User: What is the target, and where does the nanobody sit on it?

Target: MEPDFLALMPHTVTVEPLTGRDDYGRPTYGAAVQYRARVVGKQRLVRAADGAERVSATTVYVAGAPGIGPEDRITLPDGSQPPVLAVSRVPDERGAHHEVVYCG

Starting nanobody: EVQLVESGGGLVQPGGSLRLSCAASGFTGGVLSRAWFRQAPGKEREFVAESMDADNTRYGASVVGRFTMSRDDSKNTVYLQMNSLRAEDTAVYYCAALGLSGSGDFKIYWGQGTLVTVSS

Predicted complex (target, then binder):
């Protein structure tokens, strides 16, 4: 990630990857990891993983391509944990460059 | 096509002031923010200031308290007021814009730069 690009990612988000489900079907999560990001409060219509169109209220641009999944738990700088609706991976000539996480 | 045009660079004495301008045109996908960077000879380009919206501006540590960024949205123009200039502020100053497409890509658009020389 270029320094100029990172300079425009002033936020930090925390992601806990889904590791499984307990006996009651509740999600279980692994160790939290922090990522450099840019959090934008802009409404967008997105196609969620189940094929339905949903309104995303918050978009998170994440440096690199860490492989964030739609069942992972994301914590925004304000402490909120909105559901992840969709994730897009944006490539460059060397592979993945950043990820776009659409949150509800 | 996106165009960013800086103006206002020049030679100024230490302790002096200078105001840079950057006019923007050609954005079709919207603009997320406007920013200033600078690059001194032989150094990496350095973040100076960013206006995320009219009420949300942030500054690099080396310039906070001395530089003020402002905007005139009716002219698609941002400004950098540079006060209390020092020799270490000598650099080419670049205006930049962070644009978004509807697909979620973000991209930095750059002006060609304007030279500021701070010298006695």
């Amino acid at each position: 990630m270029e320094p100029d690009f990172l300079a425009l990612m002033p936020h930090t988000v925390t992601v806990e990857p889904l590791t499984g489900r307990d006996d009651y079907g509740r999600p279980t999560y692994g160790a939290a990891v922090q990522y450099r990001a840019r959090v934008v409060g802009k409404q967008r219509l997105v196609r969620a993983a189940d094929g339905a169109e949903r309104v995303s209220a918050t978009t998170v641009y994440v440096a690199g391509a860490p492989g964030i999944g739609p069942e992972d738990r994301i914590t925004l700088p304000d402490g909120s944990q909105p559901p992840v609706l969709a994730v897009s991976r944006v490539p460059d000539e060397r592979g993945a460059h950043h990820e776009v996480v659409y949150c509800g | 096509e996106v165009q960013l045009v800086e103006s206002g660079g020049g030679l100024v004495q230490p302790g002096g002031s200078l105001r840079l301008s950057c006019a923007a045109s050609g954005f079709t996908g919207g603009v997320l923010s406007r920013a200033w960077f600078r690059q001194a000879p032989g150094k990496e380009r350095e973040f100076v200031a960013e206006s995320m919206d009219a009420d949300n501006t942030r500054y690099g540590a080396s310039v906070v308290g001395r530089f003020t960024m402002s905007r005139d949205d009716s002219k698609n123009t941002v400004y950098l007021q540079m006060n209390s200039l020092r020799a270490e502020d000598t650099a080419v100053y670049y205006c930049a814009a962070l644009g978004l497409s509807g697909s979620g890509d973000f991209k930095i658009y750059w002006g060609q730069g304007t030279l500021v020389t701070v010298s006695s």

Expert: It is a bacterial head-tail adaptor protein. The site spans its helical D4, F5, A7 and L8, loop residues P10 and K42, and strands bearing R38, R44, Y61 and H98. Each effect described rests on a modelled interface, so structures and outcomes are computed, not measured. Numbering is sequential along each chain, without an antibody scheme.

User: Binder S33 grazes target R38, while R58 hydrogen-bonds to target A7's backbone and rests on P10. Would S33K with R58H bind less well than the start?

Expert: Yes, far less well in the prediction, with no reliable pose. Lysine may repel target R38, or histidine may fall short of A7. The start remains our reference, the best design so far.

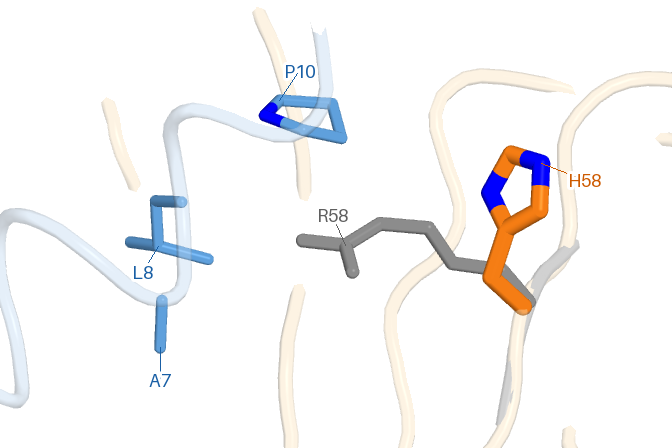
R58H overlaid on the earlier pose, with the old side chain gray, the new orange, and target A7, L8 and P10 blue. Dashes in these pictures mark polar contacts in a single prediction; only those that persist from model to model count as bonds in the text.

User: Binder I108 lies against target D4, F5 and L8. Does binding get worse or better with I108F, S33E and R58F?

Expert: Much worse, the prediction says, and placement is uncertain. Losing the arginine's contacts may again contribute.

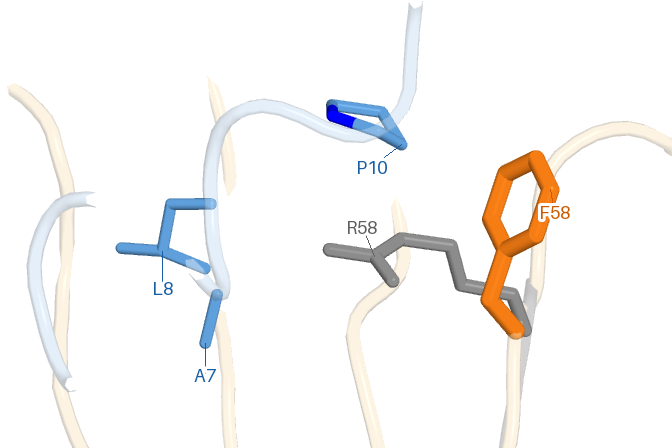
R58F overlaid on the earlier pose, near target A7, L8 and P10.

User: Binder D105 sits against target V90. Pick the word for D105G: stronger or weaker?

Expert: Stronger, as modelled, making this candidate the reference. Glycine only brushes the target, but binder F106 gains a backbone hydrogen bond to target H98, perhaps through added loop flexibility.

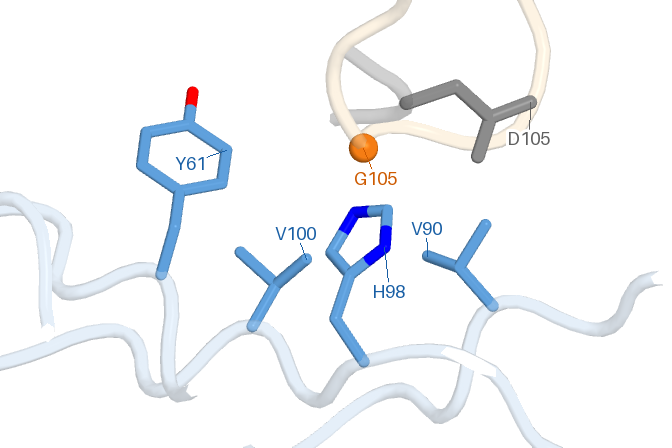
D105G with target Y61, V90, H98 and V100.

User: Binder L98 contacts target L8 and R38. What is the expected effect of L98Y?

Expert: It is expected to diminish binding sharply. No dependable pose emerges; tyrosine may be too bulky here.

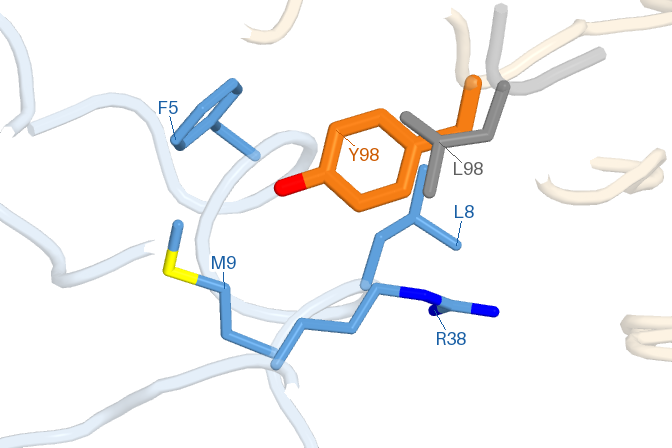
L98Y with target F5, L8, M9 and R38.

User: Binder L32 now touches target Y61, and F106 covers target F5, M9, R38 and Y61. Would L32D with F106L compromise the hold?

Expert: Unlikely; the predicted hold tightens greatly, and both are kept. D32 has no stable partner, while L106 retains target F5, Y61 and the H98 bond. These contacts don't explain the gain.

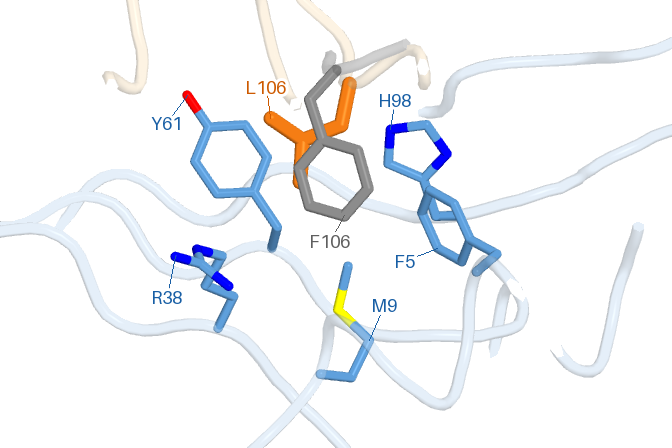
F106L with target F5, M9, R38, Y61 and H98.

User: Binder L100 meets target Y61, S103 skims target V90, and I108 lies on the target helix. Would L100Y, S103G and I108T make a stronger or weaker binder?

Expert: Far weaker, by prediction. Y100 hydrogen-bonds to target Y61 and reaches K42, but G103 lacks lasting contact and T108 hardly meets the helix. Lost hydrophobic packing may outweigh the new bond.

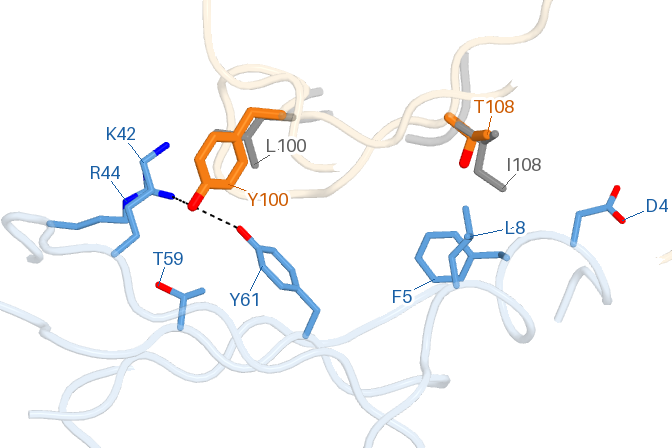
I108T and L100Y with target residues including F5, L8, K42 and Y61.

User: Would L100F with I108Y, at two of those same positions, bind less well than the reference?

Expert: Yes, predicted binding drops steeply. F100 keeps target Y61, and Y108 adds hydrogen bonds to the target's D4 and F5 backbone, so the contacts leave the drop unexplained.

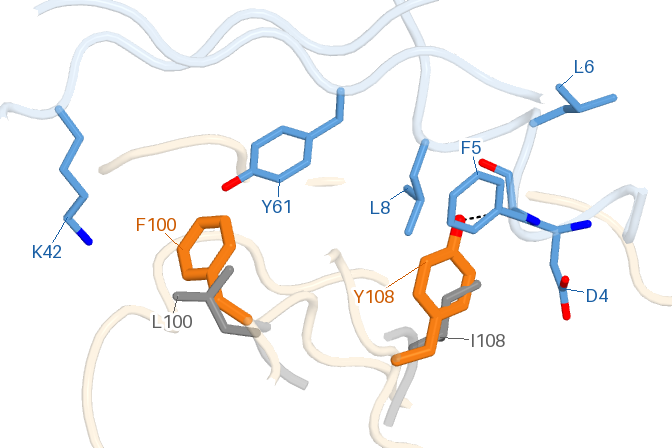
I108Y and L100F with target residues including D4, F5, L8 and Y61.

User: Binder G30 just reaches target K42; S101 and G102 have no regular partners. Is binding worse or better with G30E, S101T and G102R?

Expert: Better, as computed, and all three join the reference. E30 forms salt bridges with target K42 and R44, while T101 and R102 stay unengaged. Target R38 gains a salt bridge from binder D32 and a hydrogen bond from S33, though binder M52 leaves target P10 and binder L100 leaves target Y61. Charge pairing plausibly helps, but no replacement is isolated.

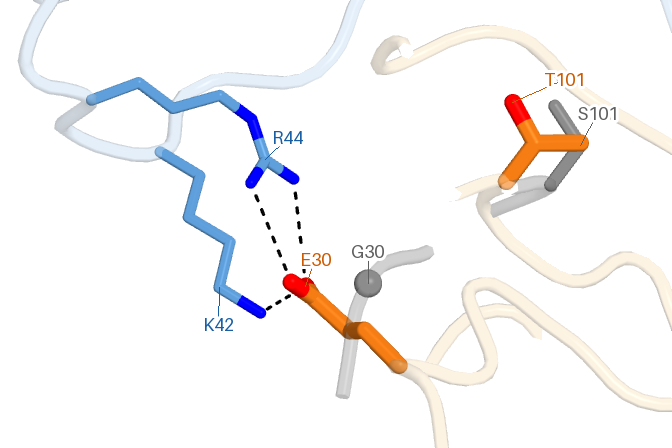
G30E and S101T with target K42 and R44.

User: Binder E50 and L98 both touch target L8 and R38, with E50 salt-bridging the latter. Is E50Y with L98F stronger or weaker?

Expert: Much weaker in the model, without a trustworthy pose. Removing the acid and adding two rings probably disrupts this patch.

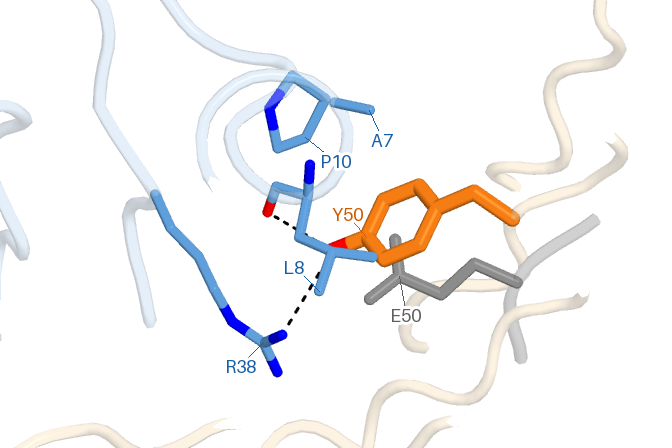
E50Y with target A7, L8, P10 and R38.

User: Binder R58 holds target A7 and P10 but lies near the similarly positive R38; binder S103 now grazes target Y102. What should R58Y with S103P do?

Expert: They are expected to diminish binding greatly. Y58 merely brushes target H11, and P103 still grazes Y102. The arginine's contacts seem worth more than any relief from repulsion.

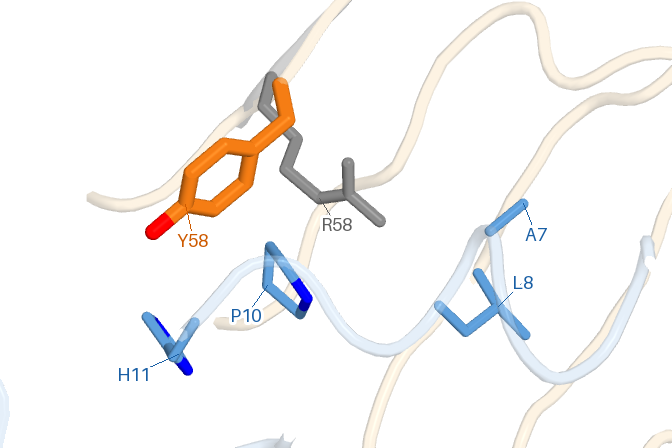
R58Y with target A7, L8, P10 and H11.

User: Binder G104 skims target Y61, V100 and Y102, while L106 and I108 share target F5. Would G104S, L106N and I108Q compromise the hold?

Expert: Yes, severely, according to the prediction, which finds no convincing pose. Polar amides probably suit this hydrophobic surface poorly.

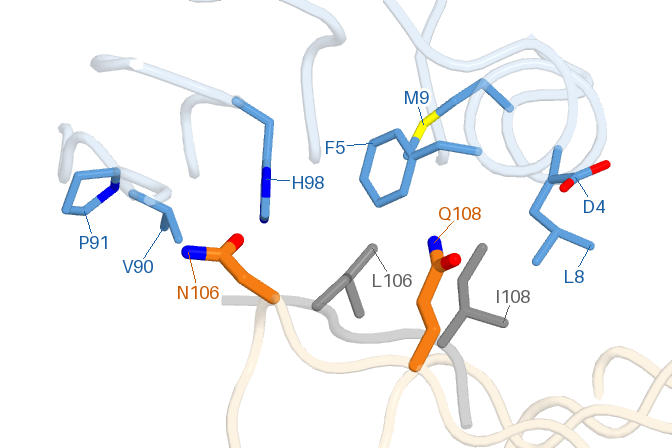
L106N and I108Q overlaid on the earlier pose, near target D4, F5, L8 and H98.

User: Starting from those same contacts, would you call R58Y, G104N and L106M together stronger or weaker?

Expert: Far weaker, as modelled. M106 adds packing against target M9, R38 and H98, and binder L100 regains Y61, but N104 makes only glancing contact and Y58 nothing steady. Losing R58 is again a suspect.

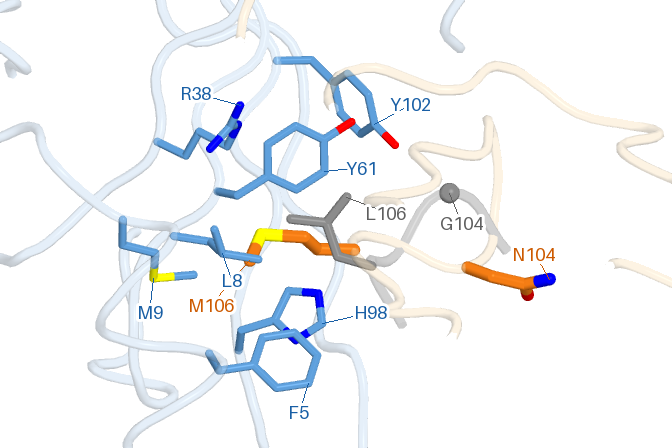
L106M and G104N with target residues including F5, M9, R38, Y61 and H98.

User: Binder A35 lightly touches target L8, which binder L98 also contacts. Would A35W with L98E bind less well?

Expert: Yes, far less well by prediction, with no settled placement. Crowding by tryptophan or a charge beside target L8 could be responsible.

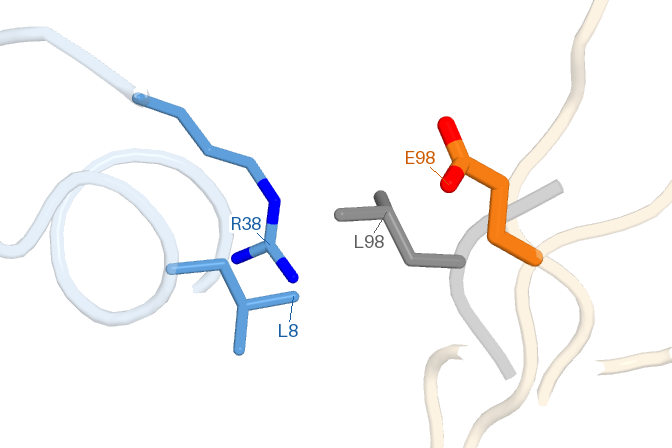
L98E overlaid on the earlier pose, near target L8 and R38.

User: Binder E30 pairs with target K42 and R44. Does E30L alone make binding worse or better?

Expert: Worse, the model suggests. Leucine finds no stable partner. Binder L100 regains target Y61, but D32 loses its bridge to target R38, and binder F47 loses target L8. This supports a role for the acid at 30.

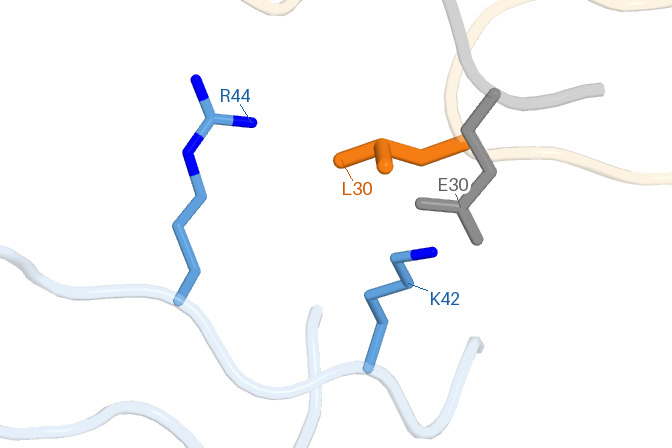
E30L near target K42 and R44, with the old binder overlaid on the new pose.

User: Binder M52 now leans on target R38, and S103 grazes target Y102. Is M52S with S103T stronger or weaker?

Expert: Neither; predicted binding is about equal, so the reference stays. Both new residues touch those partners only faintly, suggesting methionine's packing is dispensable.

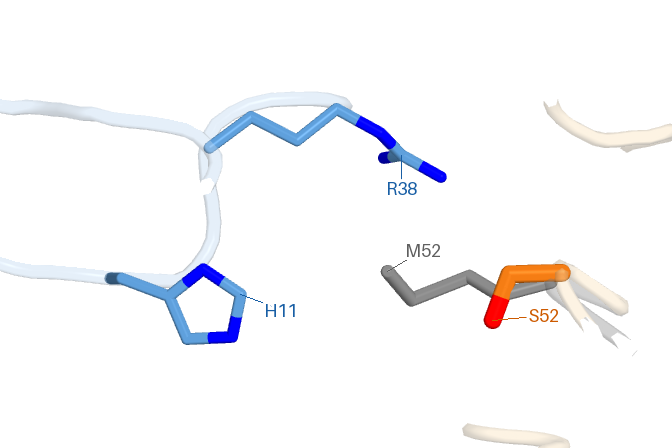
M52S with target H11 and R38.

User: Binder E30 and E50 between them bridge to target K42, R44 and R38. What is expected of E30L with E50I?

Expert: Binding is expected to diminish sharply, and the pose is unreliable. E30L alone costs less, which suggests E50's salt bridge matters too.

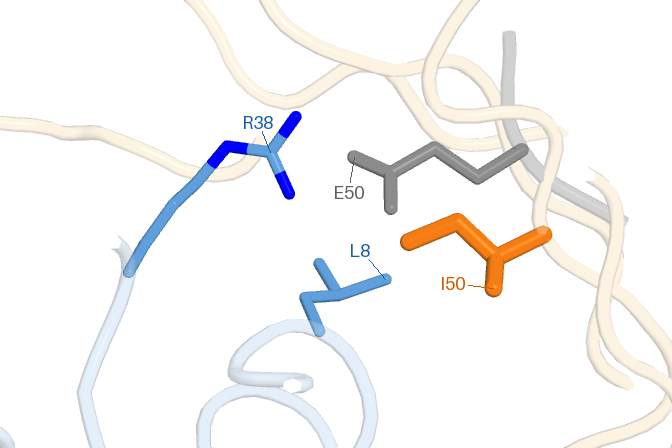
E50I with target L8 and R38.

User: Would M52Y, replacing the methionine against target R38, compromise the hold?

Expert: Unlikely; the computed hold stays about the same, and the reference stands. Tyrosine also rests on R38, so this position appears tolerant of size.

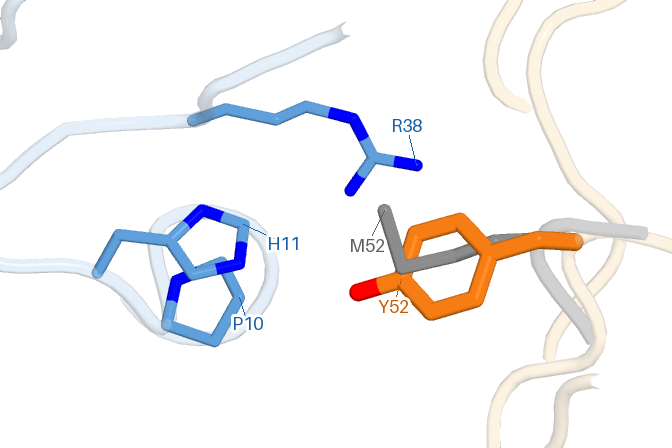
M52Y with target P10, H11 and R38.

User: Binder E50 engages target L8 and R38, and G104 skims target Y61, V100 and Y102. Would E50D with G104I give a stronger or weaker binder?

Expert: Much weaker, as predicted. D50 keeps the salt bridge but loses L8, and I104 only brushes target V90. Binder D32, M52 and L100 gain contacts, yet the shorter acid or a stiffer loop may cost more.

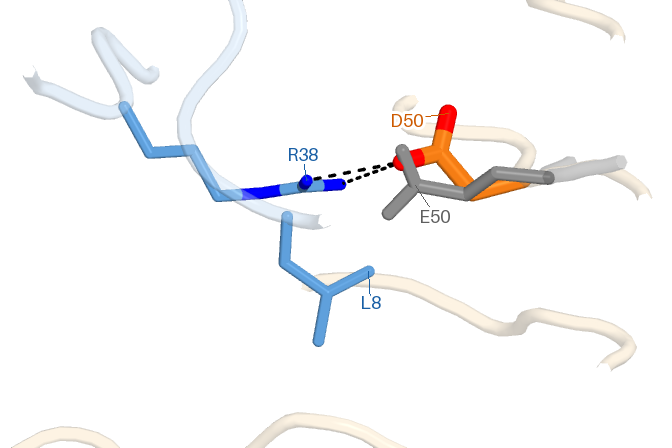
E50D with target L8 and R38.

User: Which candidate is best overall?

Expert: The one carrying G30E, L32D, S101T, G102R, D105G and F106L. It has a confidently modelled interface and is predicted to bind far better than the start.

Final nanobody: EVQLVESGGGLVQPGGSLRLSCAASGFTGEVDSRAWFRQAPGKEREFVAESMDADNTRYGASVVGRFTMSRDDSKNTVYLQMNSLRAEDTAVYYCAALGLTRSGGLKIYWGQGTLVTVSS

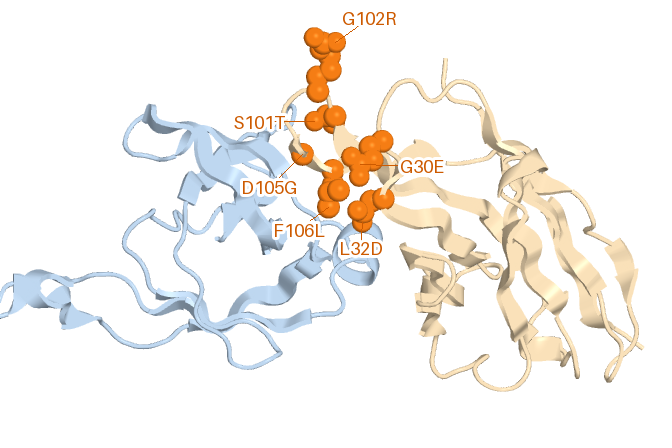
The final complex, with the target pale blue, the binder pale orange and changed side chains as orange spheres.

User: What does this target want from a binder?

Expert: The predictions favor acids facing its basic residues: binder E30 for target K42 and R44, and binder D32 and E50, helped by S33, for target R38. They favor aliphatic side chains at binder 98, 106 and 108 around target F5, L8 and Y61, glycine at 105, and arginine at 58 for target A7 and P10. Binder framework residues F37, F47 and W110 cover the helix, and R45 salt-bridges target D4, though none of these is varied.

Binder position 52 appears forgiving. The predictions disfavor removing the acids at 30 and 50, replacing R58, or putting aromatic or polar side chains at 98 and 108, although most of that evidence comes from combined replacements.